# Ranking nanobody variants against DsbE

The target is the bacterial thiol:disulfide interchange protein DsbE.

Target sequence: MLTQGKPVLLSVWATWCPACRAEHQYLNRLAAQGIRIVGLNYKDDRAKAIAWLRELGNPYALSLSDGDGMLGLDLGVYGAPETFLIDGKGIIRYRHAGDLNDRVWESEIRPLWDKYSKEAGQ

Starting nanobody sequence: EVQLVESGGGLVQPGGSLTLSCAASGFTVSDRRMAWYRQAPGKKRELVAGINTAGETGYMDSVKGRFTISRDNAKNSVYLQMNSLRAEDTAVYYCAARIPYRVFSHYWGQGTLVTVSS

Co-folded model of the target and the binder:
């Protein structure tokens, strides 16, 4: 179950992606604050992805391997990084192309996160 | 009402070819990400090929170069051309249409059986 009845961020990332490296510490900070993040490792080498998470920290509650890019194709993803806000019912409520940072989180995603977290508690 | 009806499955020898068809109603196929999945007995359903709204295609590694997904907007249909078939391609093949705005959720057809054996 991807969402477990609560909102989740789906983070599309890869070890070949410089912007993904730039955002990684921010993802670690969000995860430490209790934000549930699911990783979709897009068109990447599994061993490199594992090494990356060991070296830089693992913010992901669940990692989905997408070596051939088929999950990305299903989502309409053509690159990394991308962040999707998915509510507790599995509905995509927001999509951000590019690295995640404090401005994007606070101004664009957090208001929706708070809204859908409240709705999930009903 | 969304409906997906697959056809074209059958028994074929290794190295043979089949074309699967998926006739859609209740939506326009060019407005949705469309895909073919398959499920062999005792195995999980797996994504085989997909085509997005822009016409871009993707394939699982084991079928690249052998299978081709295509779309005919005039007939509101999606196809899977399967060439150089192998015993491990034996499965029930399902046409799937992504449900808008839902992550990894699809409408499904009833499936068409493909059996590859001597």

Every structure and outcome here is a computed prediction, and none has been confirmed by experiment.

## CDR3 and the hydrophobic patch

The first mutant combines Y59I in the nanobody's CDR2 loop with F104M in CDR3, and it ranks worse than the starting design. Originally, Tyr59 only grazes the target's Asp68 and Met70, while Phe104 rests against its Leu2, Leu71, Asp74 and Leu75. The mutant cannot be placed reliably on DsbE, so its contacts are unknown. Flexible methionine may fill this leucine-rich patch less well than a rigid ring, but the effects of the two changes cannot be separated.

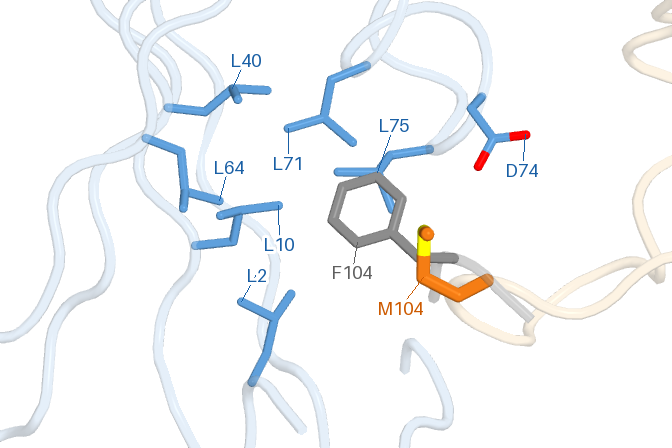
F104M, with the old side chain in gray, the new one in orange, and target residues including Leu2, Leu71, Asp74 and Leu75 in blue. These views use one predicted model apiece and draw its polar contacts as dashes; a bond that most other predictions lack is treated as absent in the text.

V103E, also in CDR3, is expected to give a weaker binder. Val103 nestles among the target's Leu2, Ile86, Gly90 and Ile92, and its backbone hydrogen-bonds to that of Gly90. With glutamate, no dependable binding arrangement emerges. A likely reason is that these greasy surroundings offer a charged group little in return for the water it gives up. The starting design remains the current lead.

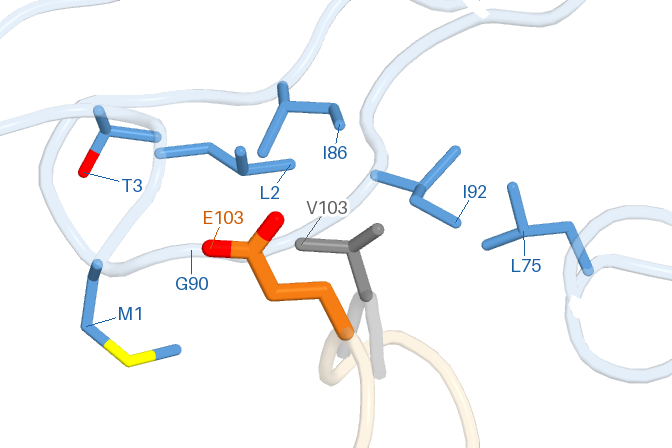
V103E with the target's Leu2, Ile86, Gly90 and Ile92.

## CDR1 and CDR2 beside the target's Leu73

The CDR1 mutant R33F ranks far better and becomes the current lead. Arg33 hydrogen-bonds to the backbone of the target's Asp74 and Leu75 and lies against both and Gly76, but it also brings a positive charge close to the target's Arg95. Phe33 instead leans on the target's Leu73 and Asp74. Elsewhere, the nanobody's Arg98 loses its backbone hydrogen bond and packing with Asp74.

Giving up hydrogen bonds can therefore accompany a large gain. Relief from charge repulsion and a nonpolar contact with Leu73 plausibly outweigh the losses.

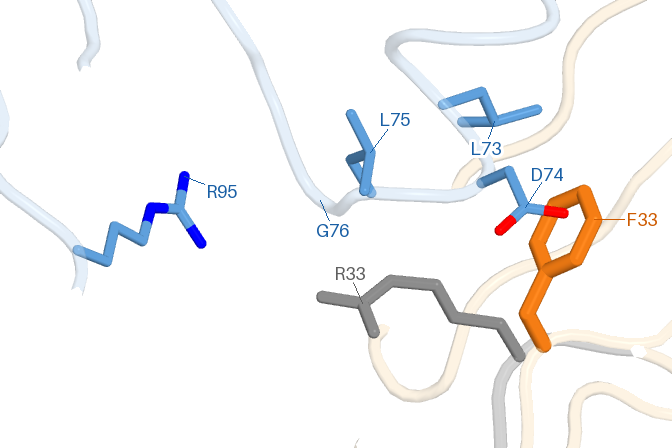
R33F with the target's Leu73, Asp74, Leu75, Gly76 and Arg95.

G58E, in CDR2, ranks worse than the current lead. Gly58 makes only glancing contact with the target's Met70 and Leu73, whereas Glu58 presses against Leu73 and forms a salt bridge to the target's Lys43. These contacts look helpful and do not explain the result. There may be a hidden cost to fitting a side chain where glycine has none.

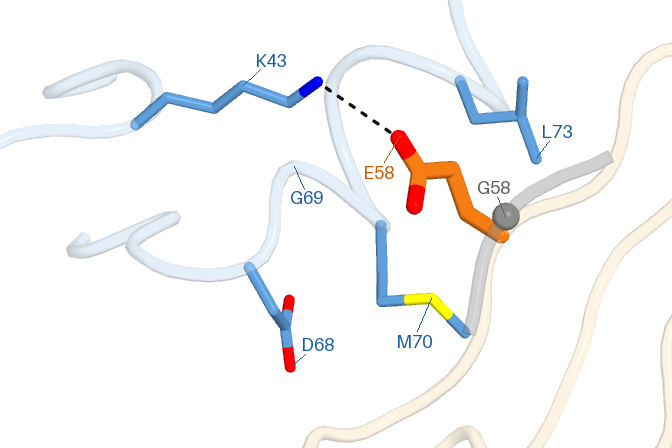
G58E with the target's Lys43, Met70 and Leu73.

## Around the target's Asp74

The CDR3 mutant R98K ranks about the same, and the change is not kept. Both arginine and lysine form a salt bridge with the target's Asp74, so the shape of the positive group seems to matter little. A swap that preserves the bridge cannot tell us how much the bridge itself is worth.

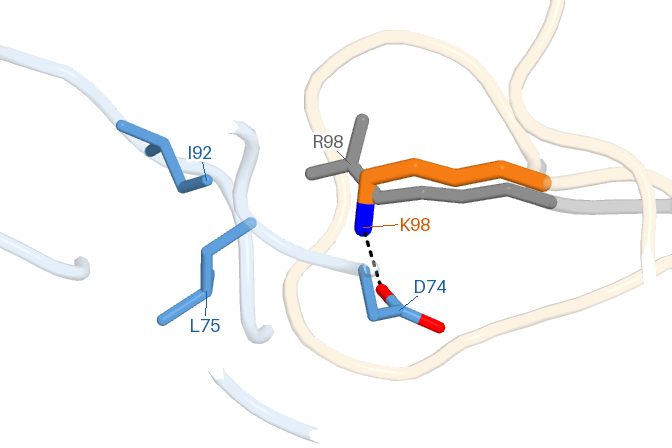
R98K with the target's Asp74, Leu75 and Ile92.

With H106Y, further along CDR3, the nanobody is expected to be a stronger binder, and this mutant becomes the current lead. Histidine and tyrosine each hydrogen-bond to the target's Asp74, so the type of contact does not account for the gain. Tyrosine's longer reach may put its hydroxyl in a better position to meet the carboxylate.

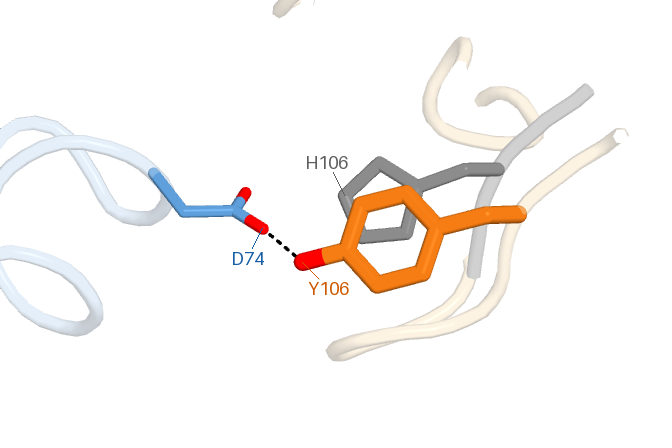
H106Y with the target's Asp74.

Back in CDR1, F33Y leaves the ranking essentially unchanged, so Phe33 stays. Tyrosine lies against the target's Leu73 and Asp74 just as phenylalanine does. The shared ring appears to do the work, and the added hydroxyl finds no hydrogen-bond partner on the target.

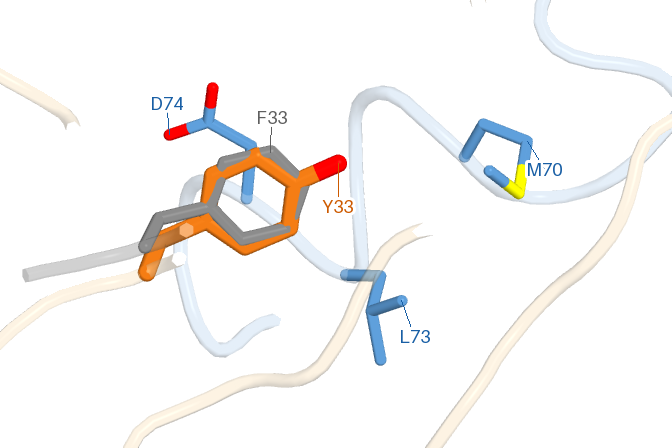
F33Y with the target's Met70, Leu73 and Asp74.

Y106N ranks far worse than the current lead. The hydrogen bond from Tyr106 to the target's Asp74 disappears, and Asn106 makes no lasting contact with DsbE. Asparagine can donate hydrogen bonds too, but it is much shorter and probably cannot span the gap.

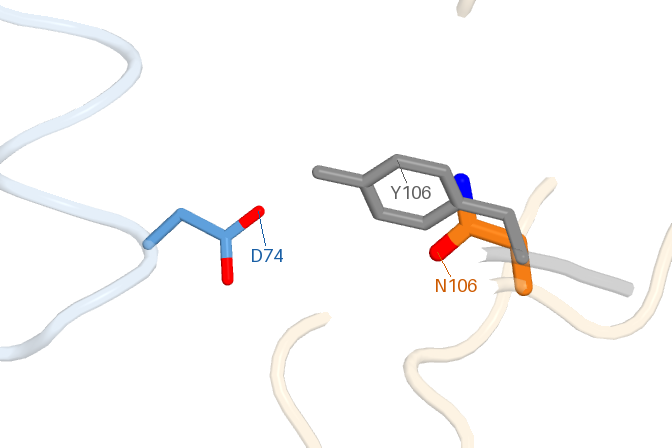
Y106N with the target's Asp74.

## The target's Gly90 loop and Met70 helix

The CDR3 mutant V103Q is expected to be a much weaker binder. Gln103 still touches the target's Ile92 and hydrogen-bonds to the backbone of its Gly90. However, valine's contacts with the target's Leu2 and Ile86 are gone, as is its backbone-to-backbone bond with Gly90. The nanobody's Tyr101 and Arg102 also lose their hydrogen bonds to the target backbone at Ile92 and Lys89, although its Phe104 gains a contact with Leu2.

Since glutamine is neutral, charge is probably not the whole explanation for V103E. Both results suggest that a compact, nonpolar side chain lets this stretch of CDR3 lie flush with the target's loop.

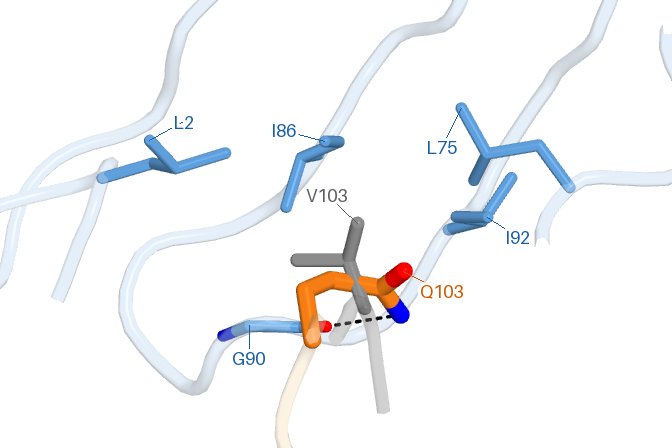
V103Q with the target's Leu2, Ile86, Gly90 and Ile92.

Pairing G50E in CDR2 with R102E in CDR3 gives a mutant that ranks far worse. In the current lead, Gly50 skims the target's Met70 and Leu73, while Arg102 hydrogen-bonds to the target backbone at Lys89 and rests on Ile91. The mutant's modelled complex is too uncertain to read contacts from. Glu50 might crowd the helix, or Glu102 might loosen the hold on the loop, and neither change is tested alone.

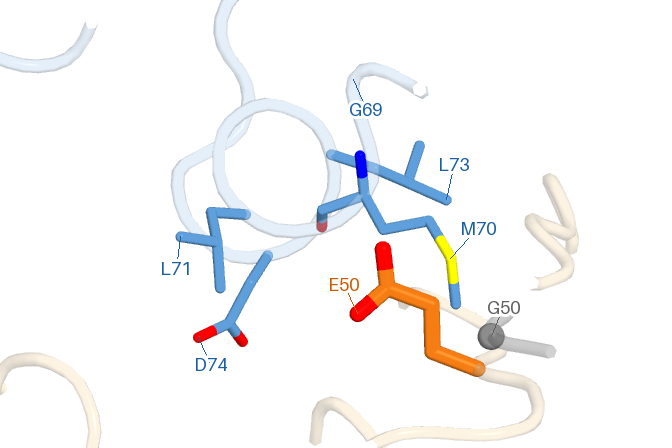
G50E with the target's Met70, Leu71, Leu73 and Asp74.

F33P in CDR1 together with Y59T in CDR2 ranks worse. Pro33 keeps contact with the target's Asp74 but loses Leu73. Thr59 still brushes the target's Met70 but no longer reaches Asp68. Meanwhile, the nanobody's Asn52 gains packing and a hydrogen bond to the backbone of Leu73, and its Met60 settles against Asp68. Losing the aromatic ring at position 33 is a plausible cost, though Y59T may contribute.

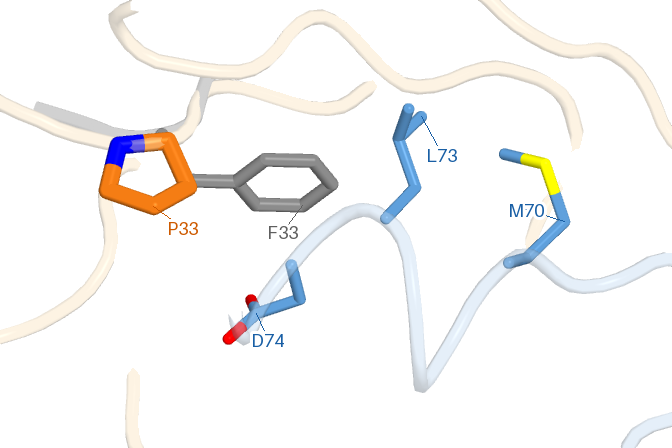
F33P with the target's Met70, Leu73 and Asp74.

F33T on its own is expected to make a much weaker binder. Where Phe33 covers the target's Leu73 and Asp74, the threonine mutant has no trustworthy placement at all. Threonine also avoids arginine's positive charge, so removing repulsion is unlikely to be the only benefit of R33F. The broad face of an aromatic ring seems to matter in its own right.

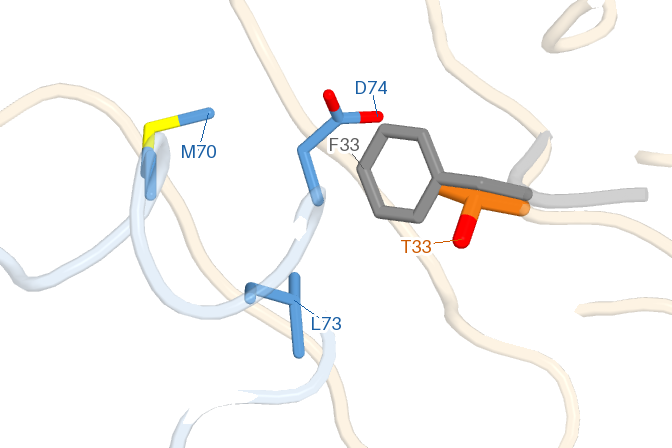
F33T with the target's Met70, Leu73 and Asp74.

In CDR3, Y106F ranks far worse. Only the hydroxyl is removed, yet the hydrogen bond to the target's Asp74 goes with it, leaving the ring in faint contact. Taken with Y106N, this suggests that the position needs both a hydrogen-bonding group and the length to deliver it. Histidine and tyrosine each provide that combination.

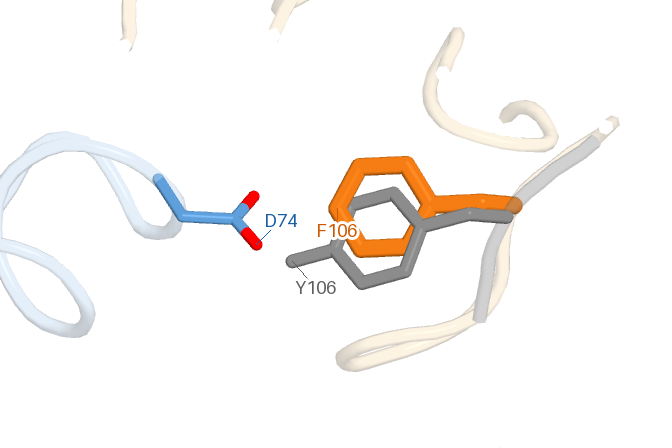
Y106F with the target's Asp74.

## CDR2 facing the target's Leu73 and Tyr78

The CDR2 mutant G58L is expected to be a much weaker binder. Gly58 sits at the fringe of the target's Met70 and Leu73, which are chemically suitable partners for leucine, yet the prediction settles on no reliable complex. There may be too little room, or the nanobody may need a backbone shape that glycine adopts most easily.

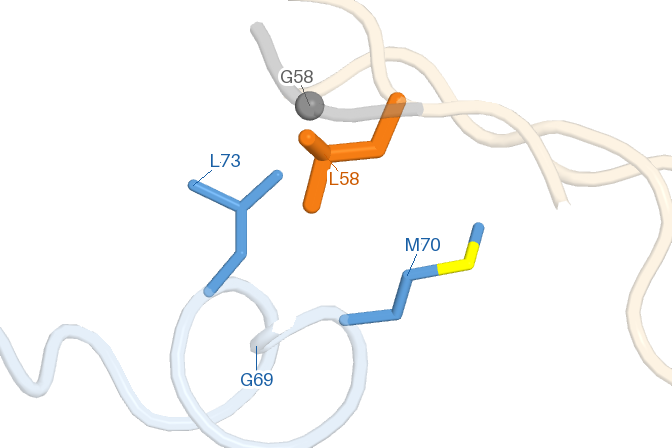
G58L with the target's Gly69, Met70 and Leu73.

Combining E56R in CDR2 with R98G in CDR3 ranks better, and both changes pass into the current lead. Glu56 hydrogen-bonds to the target's Tyr78 and lies against it, while Arg56 keeps only the packing. Arg98, which by this stage both touches the target's Asp74 and forms a salt bridge with it, gives way to a glycine with no persistent target contact. The nanobody's Asn52 gains a hydrogen bond to the target backbone at Leu73.

Arginine can interact favorably with an aromatic face such as Tyr78, and glycine might let the loops settle differently, but neither change can be credited alone. The result does show that a design can rank better without the salt bridge at position 98.

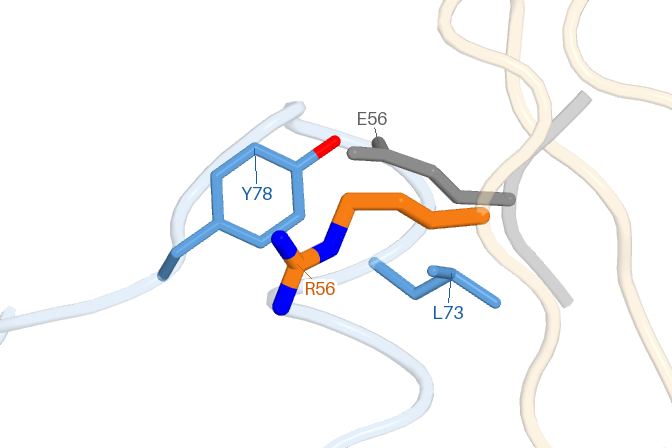
E56R with the target's Leu73 and Tyr78.

G58Y, made on this new lead, ranks far worse. Glycine's light contact with the target's Met70 and Leu73 gives way to a complex too uncertain to interpret. Charged, aliphatic and aromatic replacements have all ranked below glycine, which points to a limit on space or backbone shape more than to any one chemistry.

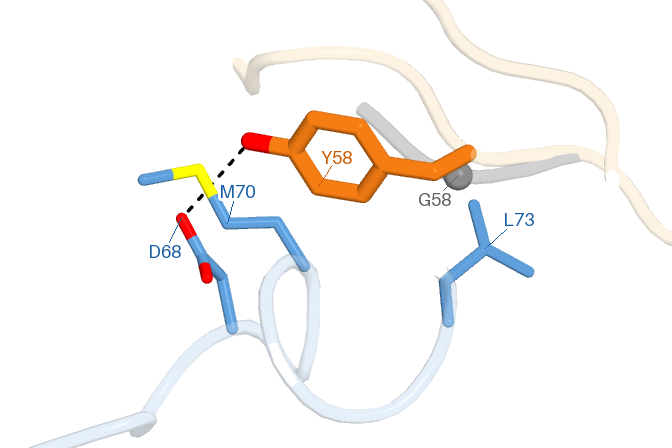
G58Y with the target's Asp68, Met70 and Leu73.

## The whole interface

The best design overall carries R33F, E56R, R98G and H106Y. It ranks far better than the starting nanobody, and its interface is predicted with confidence.

Final nanobody sequence: EVQLVESGGGLVQPGGSLTLSCAASGFTVSDRFMAWYRQAPGKKRELVAGINTAGRTGYMDSVKGRFTISRDNAKNSVYLQMNSLRAEDTAVYYCAAGIPYRVFSYYWGQGTLVTVSS

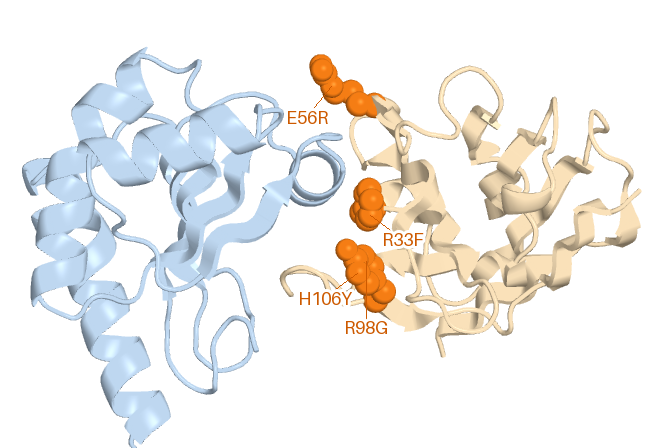
The final complex, with DsbE in pale blue, the nanobody in pale orange, and side chains that differ from the start as orange spheres.

The predictions favor a binder that holds both the DsbE helix around Asp74 and the loop from Lys89 to Ile92. Along that loop, the nanobody's Tyr101, Arg102 and Val103 hydrogen-bond to the target backbone, and compact, nonpolar valine is preferred at 103. Neighboring Phe104 fits against the target's Leu40, Leu71, Asp74 and Leu75, although its contribution is never isolated.

Along the helix, the predictions favor phenylalanine or tyrosine at nanobody position 33 to cover the target's Leu73 and Asp74, and tyrosine at 106 to reach Asp74 with a hydroxyl. The nanobody's Asn52 links the target's Leu73 and Tyr78, while framework residues Leu47 and Asp61 meet the target's Met70 and Asp68, respectively. The nanobody's Arg56, lying against Tyr78, is favored in combination with Gly98.

The predictions argue against longer polar or charged side chains at nanobody position 103, arginine or a small residue at 33, and anything at 106 that cannot hydrogen-bond to the target's Asp74. They also favor leaving position 58 as glycine, even when a side chain there would add contacts.